# Mutating an antibody Fv against a glutaredoxin family protein

The target was a glutaredoxin family protein from Pseudomonadota, possibly a single domain of it, and the binder was an antibody Fv. The structures and outcomes described here all come from computation, and none was checked by experiment.

Target sequence: MHTLTLYHRAGCHLCDDMLQELERMGPDVGFVISRVDIDADPALARRFNEKIPVLALGEDIICCHRLDERVLRQALSDG

Starting design: VH: EVKLEESGGGLVQPGGSMKLSCAASGFSISKYEMDWVRQSPEKGLEWVAEIMKLIGSDAIHYAESVKGRFTVSRDDSKSSVYLQMNSLRAEDTGIYYCSGNNLKYWGQGTLVTVSA VL: QVVLTQSPGIMSASPGEKVTITCSASSSRGAMYWFQQKPGTSPKLWIYSNSKLASGVPARFRGSGSGTSYSLTISRMEAEDAATYYCQQGYYEDYTFGGGTKLEIK

Modelled complex:
Amino acid sequence: MHTLTLYHRAGCHLCDDMLQELERMGPDVGFVISRVDIDADPALARRFNEKIPVLALGEDIICCHRLDERVLRQALSDG
Amino acid sequence: EVKLEESGGGLVQPGGSMKLSCAASGFSISKYEMDWVRQSPEKGLEWVAEIMKLIGSDAIHYAESVKGRFTVSRDDSKSSVYLQMNSLRAEDTGIYYCSGNNLKYWGQGTLVTVSA
Amino acid sequence: QVVLTQSPGIMSASPGEKVTITCSASSSRGAMYWFQQKPGTSPKLWIYSNSKLASGVPARFRGSGSGTSYSLTISRMEAEDAATYYCQQGYYEDYTFGGGTKLEIK
């Protein structure tokens, strides 16, 4: 079971879309989502402002803006 | 303390090539977006390229004015970012800055002069 | 690509005078950033996310605006504020700087 971090912001349409796509993949893929609002931390807001949504596994970034499902599945398989 | 240091600039003829280097210390280039930005009296500040590490790849983007001629790359083991510039034109003349963490950190710049 | 138009291109202000520099975007996109640059030095991040001051920036600076209209204001001009100010906006691969406003002290 892997924990994915979704960096997001309130009112972010692309963020909502990515979350919806992740939820559609379902529990069989083997992850849980930890959502982090970047505006709660000035360092995160600076780092990710125009990059959100950012999907990460630990410190490694999987994708930005749009879900790359193929890369996500490969990252989870390799771990 | 974060430090970025550009090198490799100089005089080059139109149509020539040049490779710029940016050595970073005080932060990890593998965790943050890195950019090249250039500056000239005529155009002011102009973003050139970005590179950001992804799992299994890099996300790389270029300004339209340099696509197909410039290549950005990095070497995490050397904590360095590079800009390979080919088919150089007079309008590529300027000071080239390396910048990191969404334009928060800046080097001192290296001058590129493209002149016959 | 977004075009950022700064106004004025150059201006002078006396110490203590209020200064306003504007940046107009050709379309509504992400947050506006401002950079200060003095001759012979690299740009410094000055204001981020429209209105937040970067570390070490004096409280007399203010950023404001939304949509396509943004401004940088200095409530009381100081000699050290003489510099060129650039607005910058980035949205996914589309990074653009304004042409700059050169601010001189009278």

Residues are numbered sequentially along each chain, without an antibody numbering scheme.

In the starting design, heavy-chain Met52, Leu54 and Ile55 of CDR-H2 lay against the target strand running from Asp60 to Cys64. Heavy-chain Lys31, Tyr32 and Asn102 met the helical target residues Arg46 and Arg47. The target loop holding Asn49, Glu50 and Lys51 touched both chains: heavy-chain Glu50 formed a salt bridge with its Lys51, while light-chain Tyr33 and Tyr95 made hydrogen bonds to the loop. This was the first working design, and each mutant was compared with the working design of the moment.

## 1. Heavy-chain Asn102 to Ser

Changing Asn102 to Ser in CDR-H3 was predicted to weaken binding. The asparagine had hydrogen-bonded to the backbone of target Arg46 and to target Glu50. Serine is polar too, but may have been too short to span these partners. The mutant could not be placed reliably on the target, and the starting design stayed.

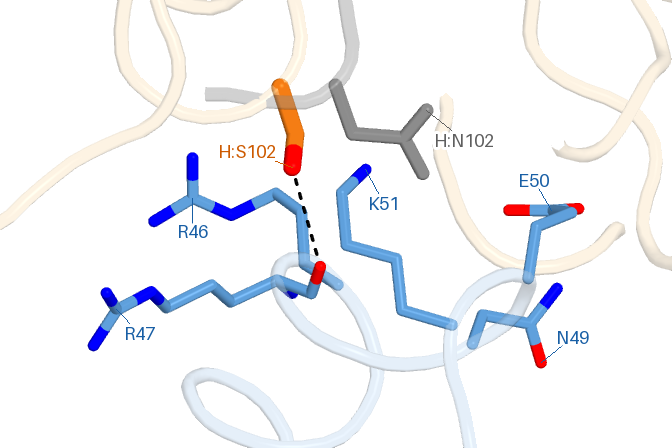
Heavy-chain Asn102 (gray) to Ser (orange), with target Arg46, Arg47, Asn49, Glu50 and Lys51 (blue). Dashes in these pictures mark polar contacts in a single prediction; some don't hold up in repeat predictions, and the text doesn't count them.

## 2. Heavy-chain Ile55 to Val

Mutating Ile55 to Val in CDR-H2 gave a poorer predicted binder. Isoleucine had rested against target Asp60, Ile61, Ile62 and Ala75, with a backbone-to-backbone hydrogen bond to Ile61. Valine keeps the branched shape but is one carbon smaller, so it probably filled this largely nonpolar patch less well. Its binding geometry was uncertain, and Ile55 was retained.

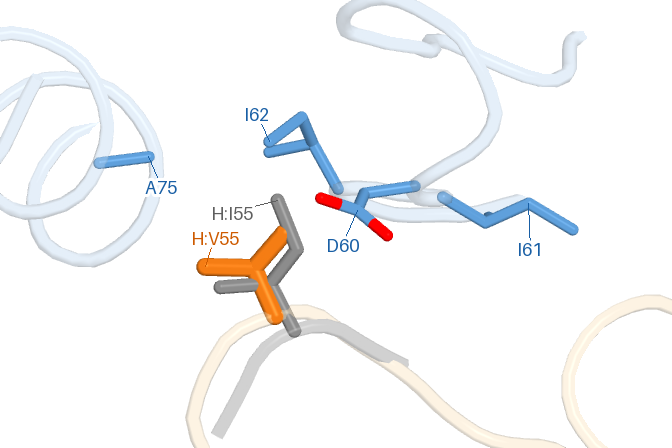
Heavy-chain Ile55 to Val, with target Asp60, Ile61, Ile62 and Ala75.

## 3. Heavy-chain Glu33 to Gln

Glu33 to Gln, in CDR-H1, brought a predicted gain. The glutamate had leaned on target Lys51 while sitting close to the like charge of target Glu50. Glutamine, similar in size but neutral, hydrogen-bonded to Lys51 and presumably relieved that repulsion.

Elsewhere, heavy-chain Ile55 reached target Val71. At target Arg46, the backbone of heavy-chain Asn102 gained a hydrogen bond, light-chain Tyr33 made contact, and the like charge of heavy-chain Lys104 was no longer close. Gln33 entered the working design.

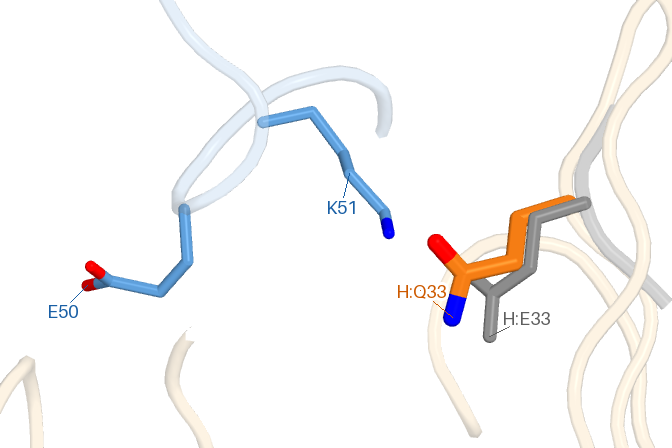
Heavy-chain Glu33 to Gln, with target Glu50 and Lys51.

## 4. Heavy-chain Met52 to Glu

Replacing Met52 with Glu in CDR-H2 led to a large predicted loss. Methionine had nestled against target Lys51, Ile61 and Cys64. Although a nearby lysine might seem to invite an acid, the cost of burying a carboxylate beside isoleucine and cysteine probably outweighed any attraction. No dependable model of the complex emerged, and Met52 stayed.

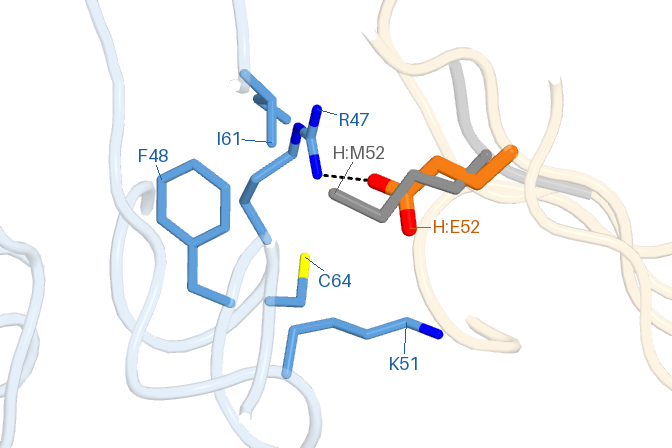
Heavy-chain Met52 to Glu, with target Arg47, Phe48, Lys51, Ile61 and Cys64.

## 5. Light-chain Ala31 to Tyr

Ala31 to Tyr, in CDR-L1, left predicted binding about the same. Alanine had hydrogen-bonded through its backbone to target Glu50. Tyrosine instead hydrogen-bonded to target Arg9 and lay against Arg9 and Asn49. The new contacts may simply have offset the lost one, and the mutation was not kept.

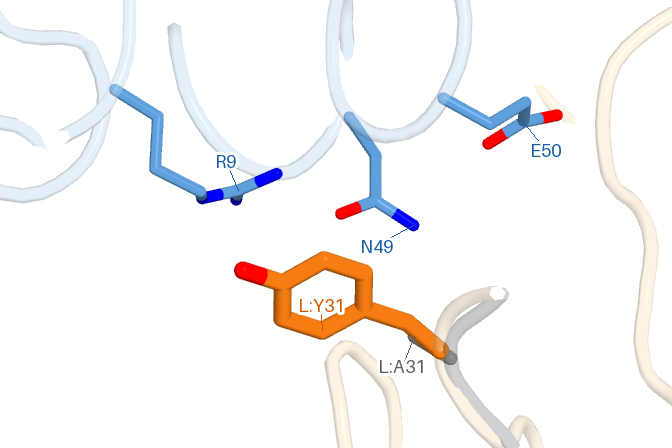
Light-chain Ala31 to Tyr, with target Arg9, Asn49 and Glu50.

## 6. Heavy-chain Asn102 to Leu

With Asn102 changed to Leu, the Fv was expected to be a much weaker binder. In the working design, this CDR-H3 asparagine sat against target Arg46, with hydrogen bonds from its own backbone and to the arginine's backbone. Leucine is of similar size but has no polar side-chain atoms, which suggests that bulk alone was insufficient. The mutant's position on the target was unresolved, and it was set aside.

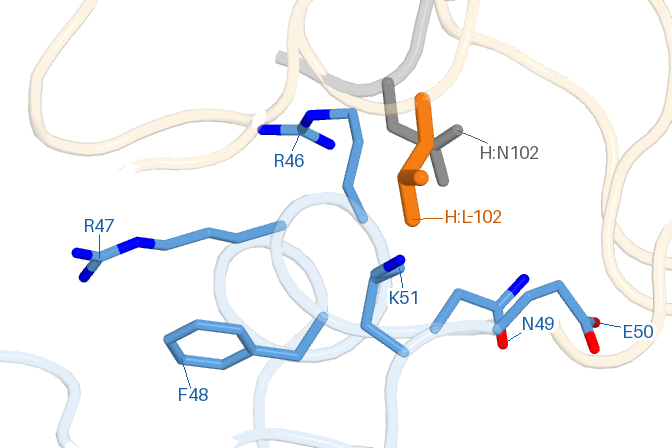
Heavy-chain Asn102 to Leu, with target Arg46 through Lys51.

## 7. Heavy-chain Asn102 to Gly

Asn102 to Gly was also expected to hurt badly. Glycine removed the side chain that had touched and hydrogen-bonded to target Arg46, and its flexibility may have loosened CDR-H3 as well. Again there was no trustworthy bound structure to inspect, and asparagine remained.

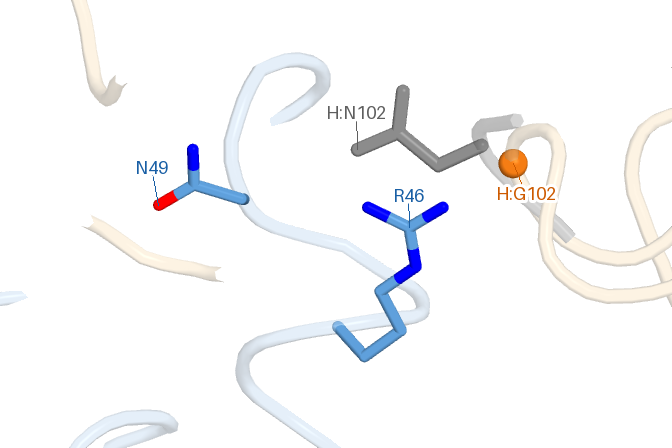
Heavy-chain Asn102 to Gly, with target Arg46 and Asn49.

## 8. Light-chain Tyr91 to Glu

Mutating Tyr91 to Glu in CDR-L3 made no clear difference to predicted binding. Tyrosine had only grazed target Leu14 and Glu50, and glutamate just brushed Glu50. The contact was perhaps too marginal for the added negative charge to matter much. The working design was unchanged.

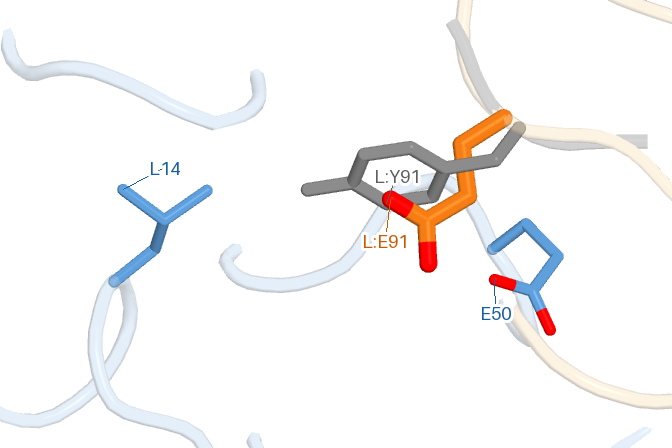
Light-chain Tyr91 to Glu, with target Leu14 and Glu50.

## 9. Light-chain Tyr91 to Met

Tyr91 to Met was likewise predicted to be roughly neutral. Methionine gave up the faint contact with target Leu14 and stayed at the fringe of target Glu50. A flexible nonpolar side chain apparently offered no more here than the ring had, so it was not adopted.

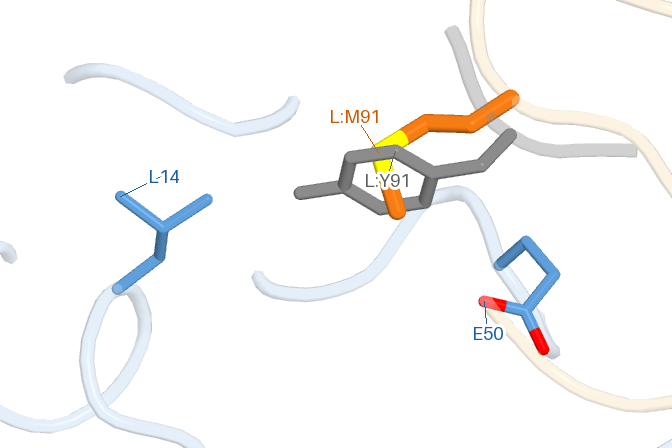
Light-chain Tyr91 to Met, with target Leu14 and Glu50.

## 10. Light-chain Gly30 to Arg

Changing Gly30 to Arg in CDR-L1 was predicted to strengthen binding. Glycine had scarcely reached target Glu50, whereas arginine formed a salt bridge with it. That pairing plausibly helped, despite the like charge of target Arg9 nearby.

Some contacts were given up: heavy-chain Asn102 lost its hydrogen bond to the backbone of target Arg46, light-chain Tyr33 left Arg46, and light-chain Tyr95 lost its hydrogen bond to target Lys51. Arg30 joined Gln33 in the working design.

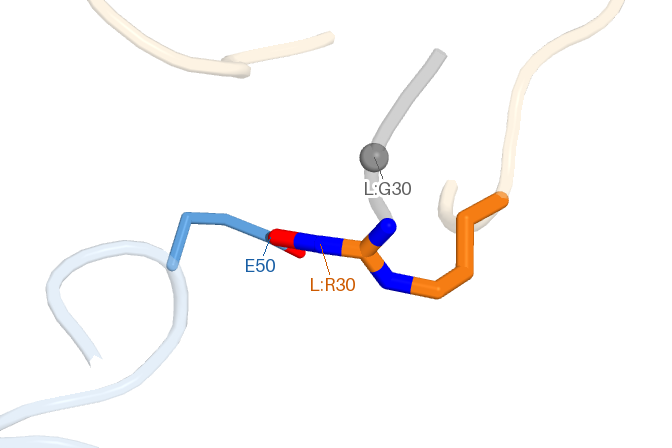
Light-chain Gly30 to Arg, with target Glu50.

## 11. Heavy-chain Leu103 to Glu

Leu103 to Glu, in CDR-H3, produced a predicted loss. Leucine had lightly touched target Arg46, but glutamate neither paired with that arginine nor held any other stable target contact. Light-chain Tyr92 gained contact with target Leu14, while light-chain Arg30 lost its salt bridge to target Glu50. The leucine may have supported the loop's shape, though the contacts did not establish this. It was retained.

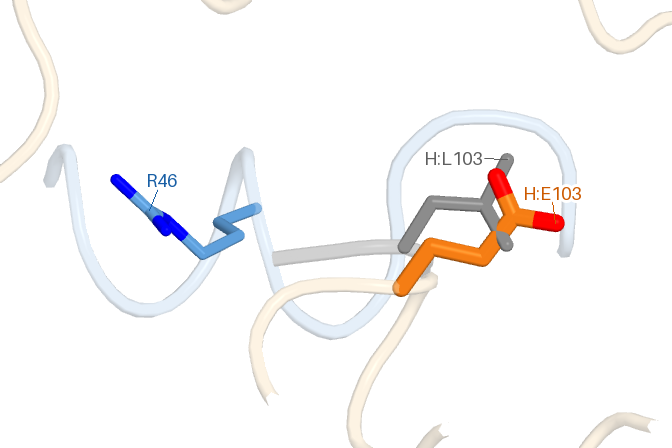
Heavy-chain Leu103 to Glu, with target Arg46.

## 12. Heavy-chain Asn102 to Ala

Mutating Asn102 to Ala yielded a far poorer predicted binder. The asparagine's backbone hydrogen bond to target Arg46 gave way to a glancing contact. Light-chain Leu45 also left Arg46, and the salt bridge from light-chain Arg30 to target Glu50 disappeared, although heavy-chain Met52 gained contact with target Ile61.

Alanine has the same backbone groups, so the asparagine side chain may have helped to position them. That reading also fits the predicted losses with serine, leucine and glycine. Asn102 stayed.

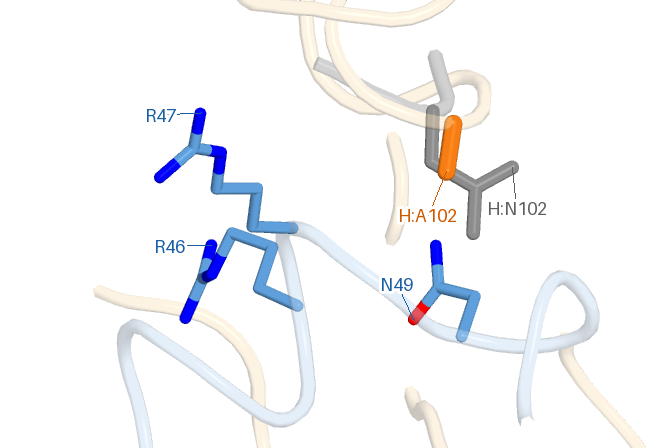
Heavy-chain Asn102 to Ala, with target Arg46, Arg47 and Asn49.

## 13. Heavy-chain Lys31 to Arg

Predicted binding was essentially unchanged by Lys31 to Arg in CDR-H1. Both residues made a backbone hydrogen bond to target Arg47 and a salt bridge with target Glu59, as might be expected of long, positive side chains. The salt bridge between light-chain Arg30 and target Glu50 vanished here too, so its loss did not always signal a weaker predicted binder. Lysine was kept.

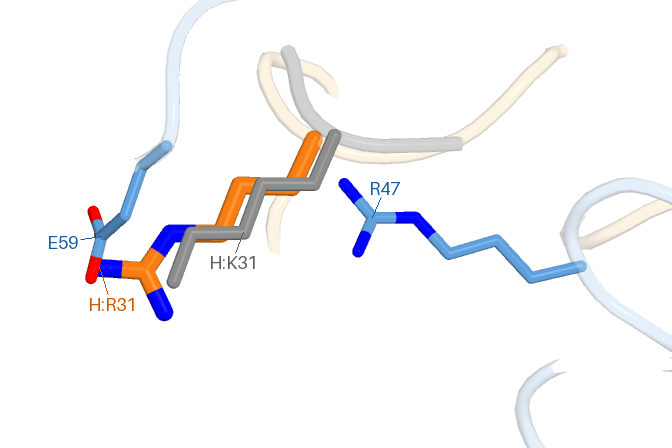
Heavy-chain Lys31 to Arg, with target Arg47 and Glu59.

## 14. Light-chain Gly90 to Ser

Gly90 to Ser, in CDR-L3, was expected to help. Glycine had skimmed target Glu50, and serine made only slight contact with target Asn49 and Glu50. The larger changes were in the heavy chain, where Met52 gained packing against target Phe48, Lys51 and Cys64, and Ile55 left target Ala75. The effect was probably indirect, perhaps through a firmer loop that reseated the Fv. Ser90 was carried forward.

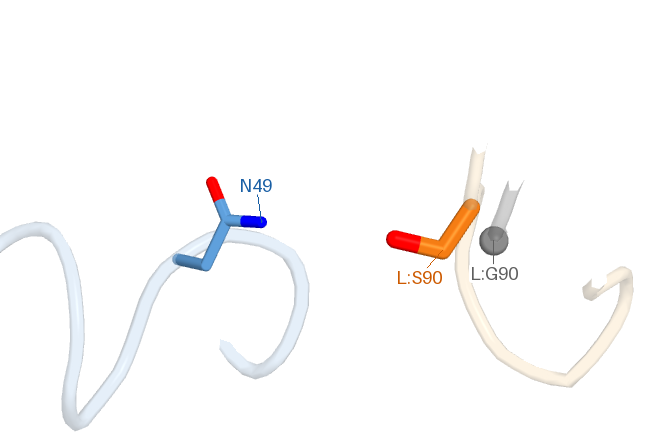
Light-chain Gly90 to Ser, with target Asn49.

## 15. Light-chain Tyr91 to Ser

After Tyr91 was changed to Ser, the Fv was expected to be a stronger binder. Tyrosine had just brushed target Glu50, and serine lightly touched both Glu50 and Lys51. Its neighbour, light-chain Tyr92, left target Leu14 and settled against target Lys51, hydrogen-bonding to it through its own backbone.

A small side chain may have made room for this shift where the longer glutamate and methionine had not. Those were tried before Arg30 and Ser90 were present, however, so the comparison was imperfect. Ser91 was kept.

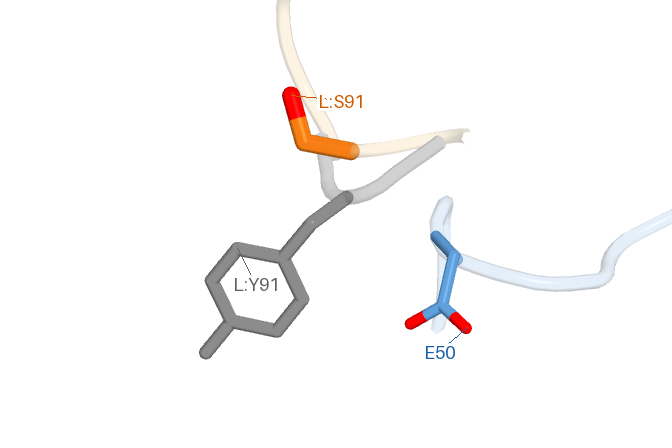
Light-chain Tyr91 to Ser, with target Glu50.

## The final design

The best design combined heavy-chain Glu33 to Gln with light-chain Gly30 to Arg, Gly90 to Ser and Tyr91 to Ser. It was a far better predicted binder than the start, and its interface was modelled with confidence.

Final design: VH: EVKLEESGGGLVQPGGSMKLSCAASGFSISKYQMDWVRQSPEKGLEWVAEIMKLIGSDAIHYAESVKGRFTVSRDDSKSSVYLQMNSLRAEDTGIYYCSGNNLKYWGQGTLVTVSA VL: QVVLTQSPGIMSASPGEKVTITCSASSSRRAMYWFQQKPGTSPKLWIYSNSKLASGVPARFRGSGSGTSYSLTISRMEAEDAATYYCQQSSYEDYTFGGGTKLEIK

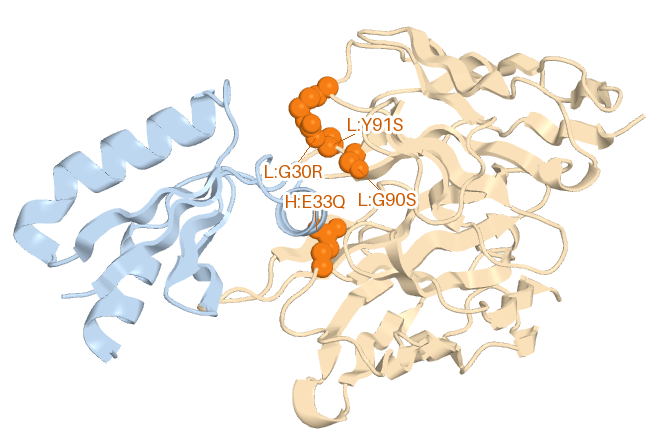
The whole final complex, with the target in pale blue, the binder in pale orange and the side chains that differ from the start as orange spheres.

## What the predictions favor against this target

At target Arg46 and Arg47, the predictions favored asparagine at heavy-chain 102, which ended up hydrogen-bonded to the backbones of both. Heavy-chain Lys31 and Tyr32 also lay against Arg47, and arginine served about as well as lysine at 31. Along the target strand from Asp60 to Cys64, the models favored nonpolar side chains, with heavy-chain Met52 and Ile55 flanking the unvaried Leu54.

Around target Glu50, they favored a neutral amide at heavy-chain 33 and arginine at light-chain 30. Target Lys51 kept its salt bridge with heavy-chain Glu50 and gained light-chain Tyr92 as a partner. Serines at light-chain 90 and 91 were preferred, apparently for their effects on other residues.

The predictions argued against an acid at heavy-chain 33, 52 or 103, against shortening heavy-chain Ile55 to valine, and against every replacement tried for heavy-chain Asn102.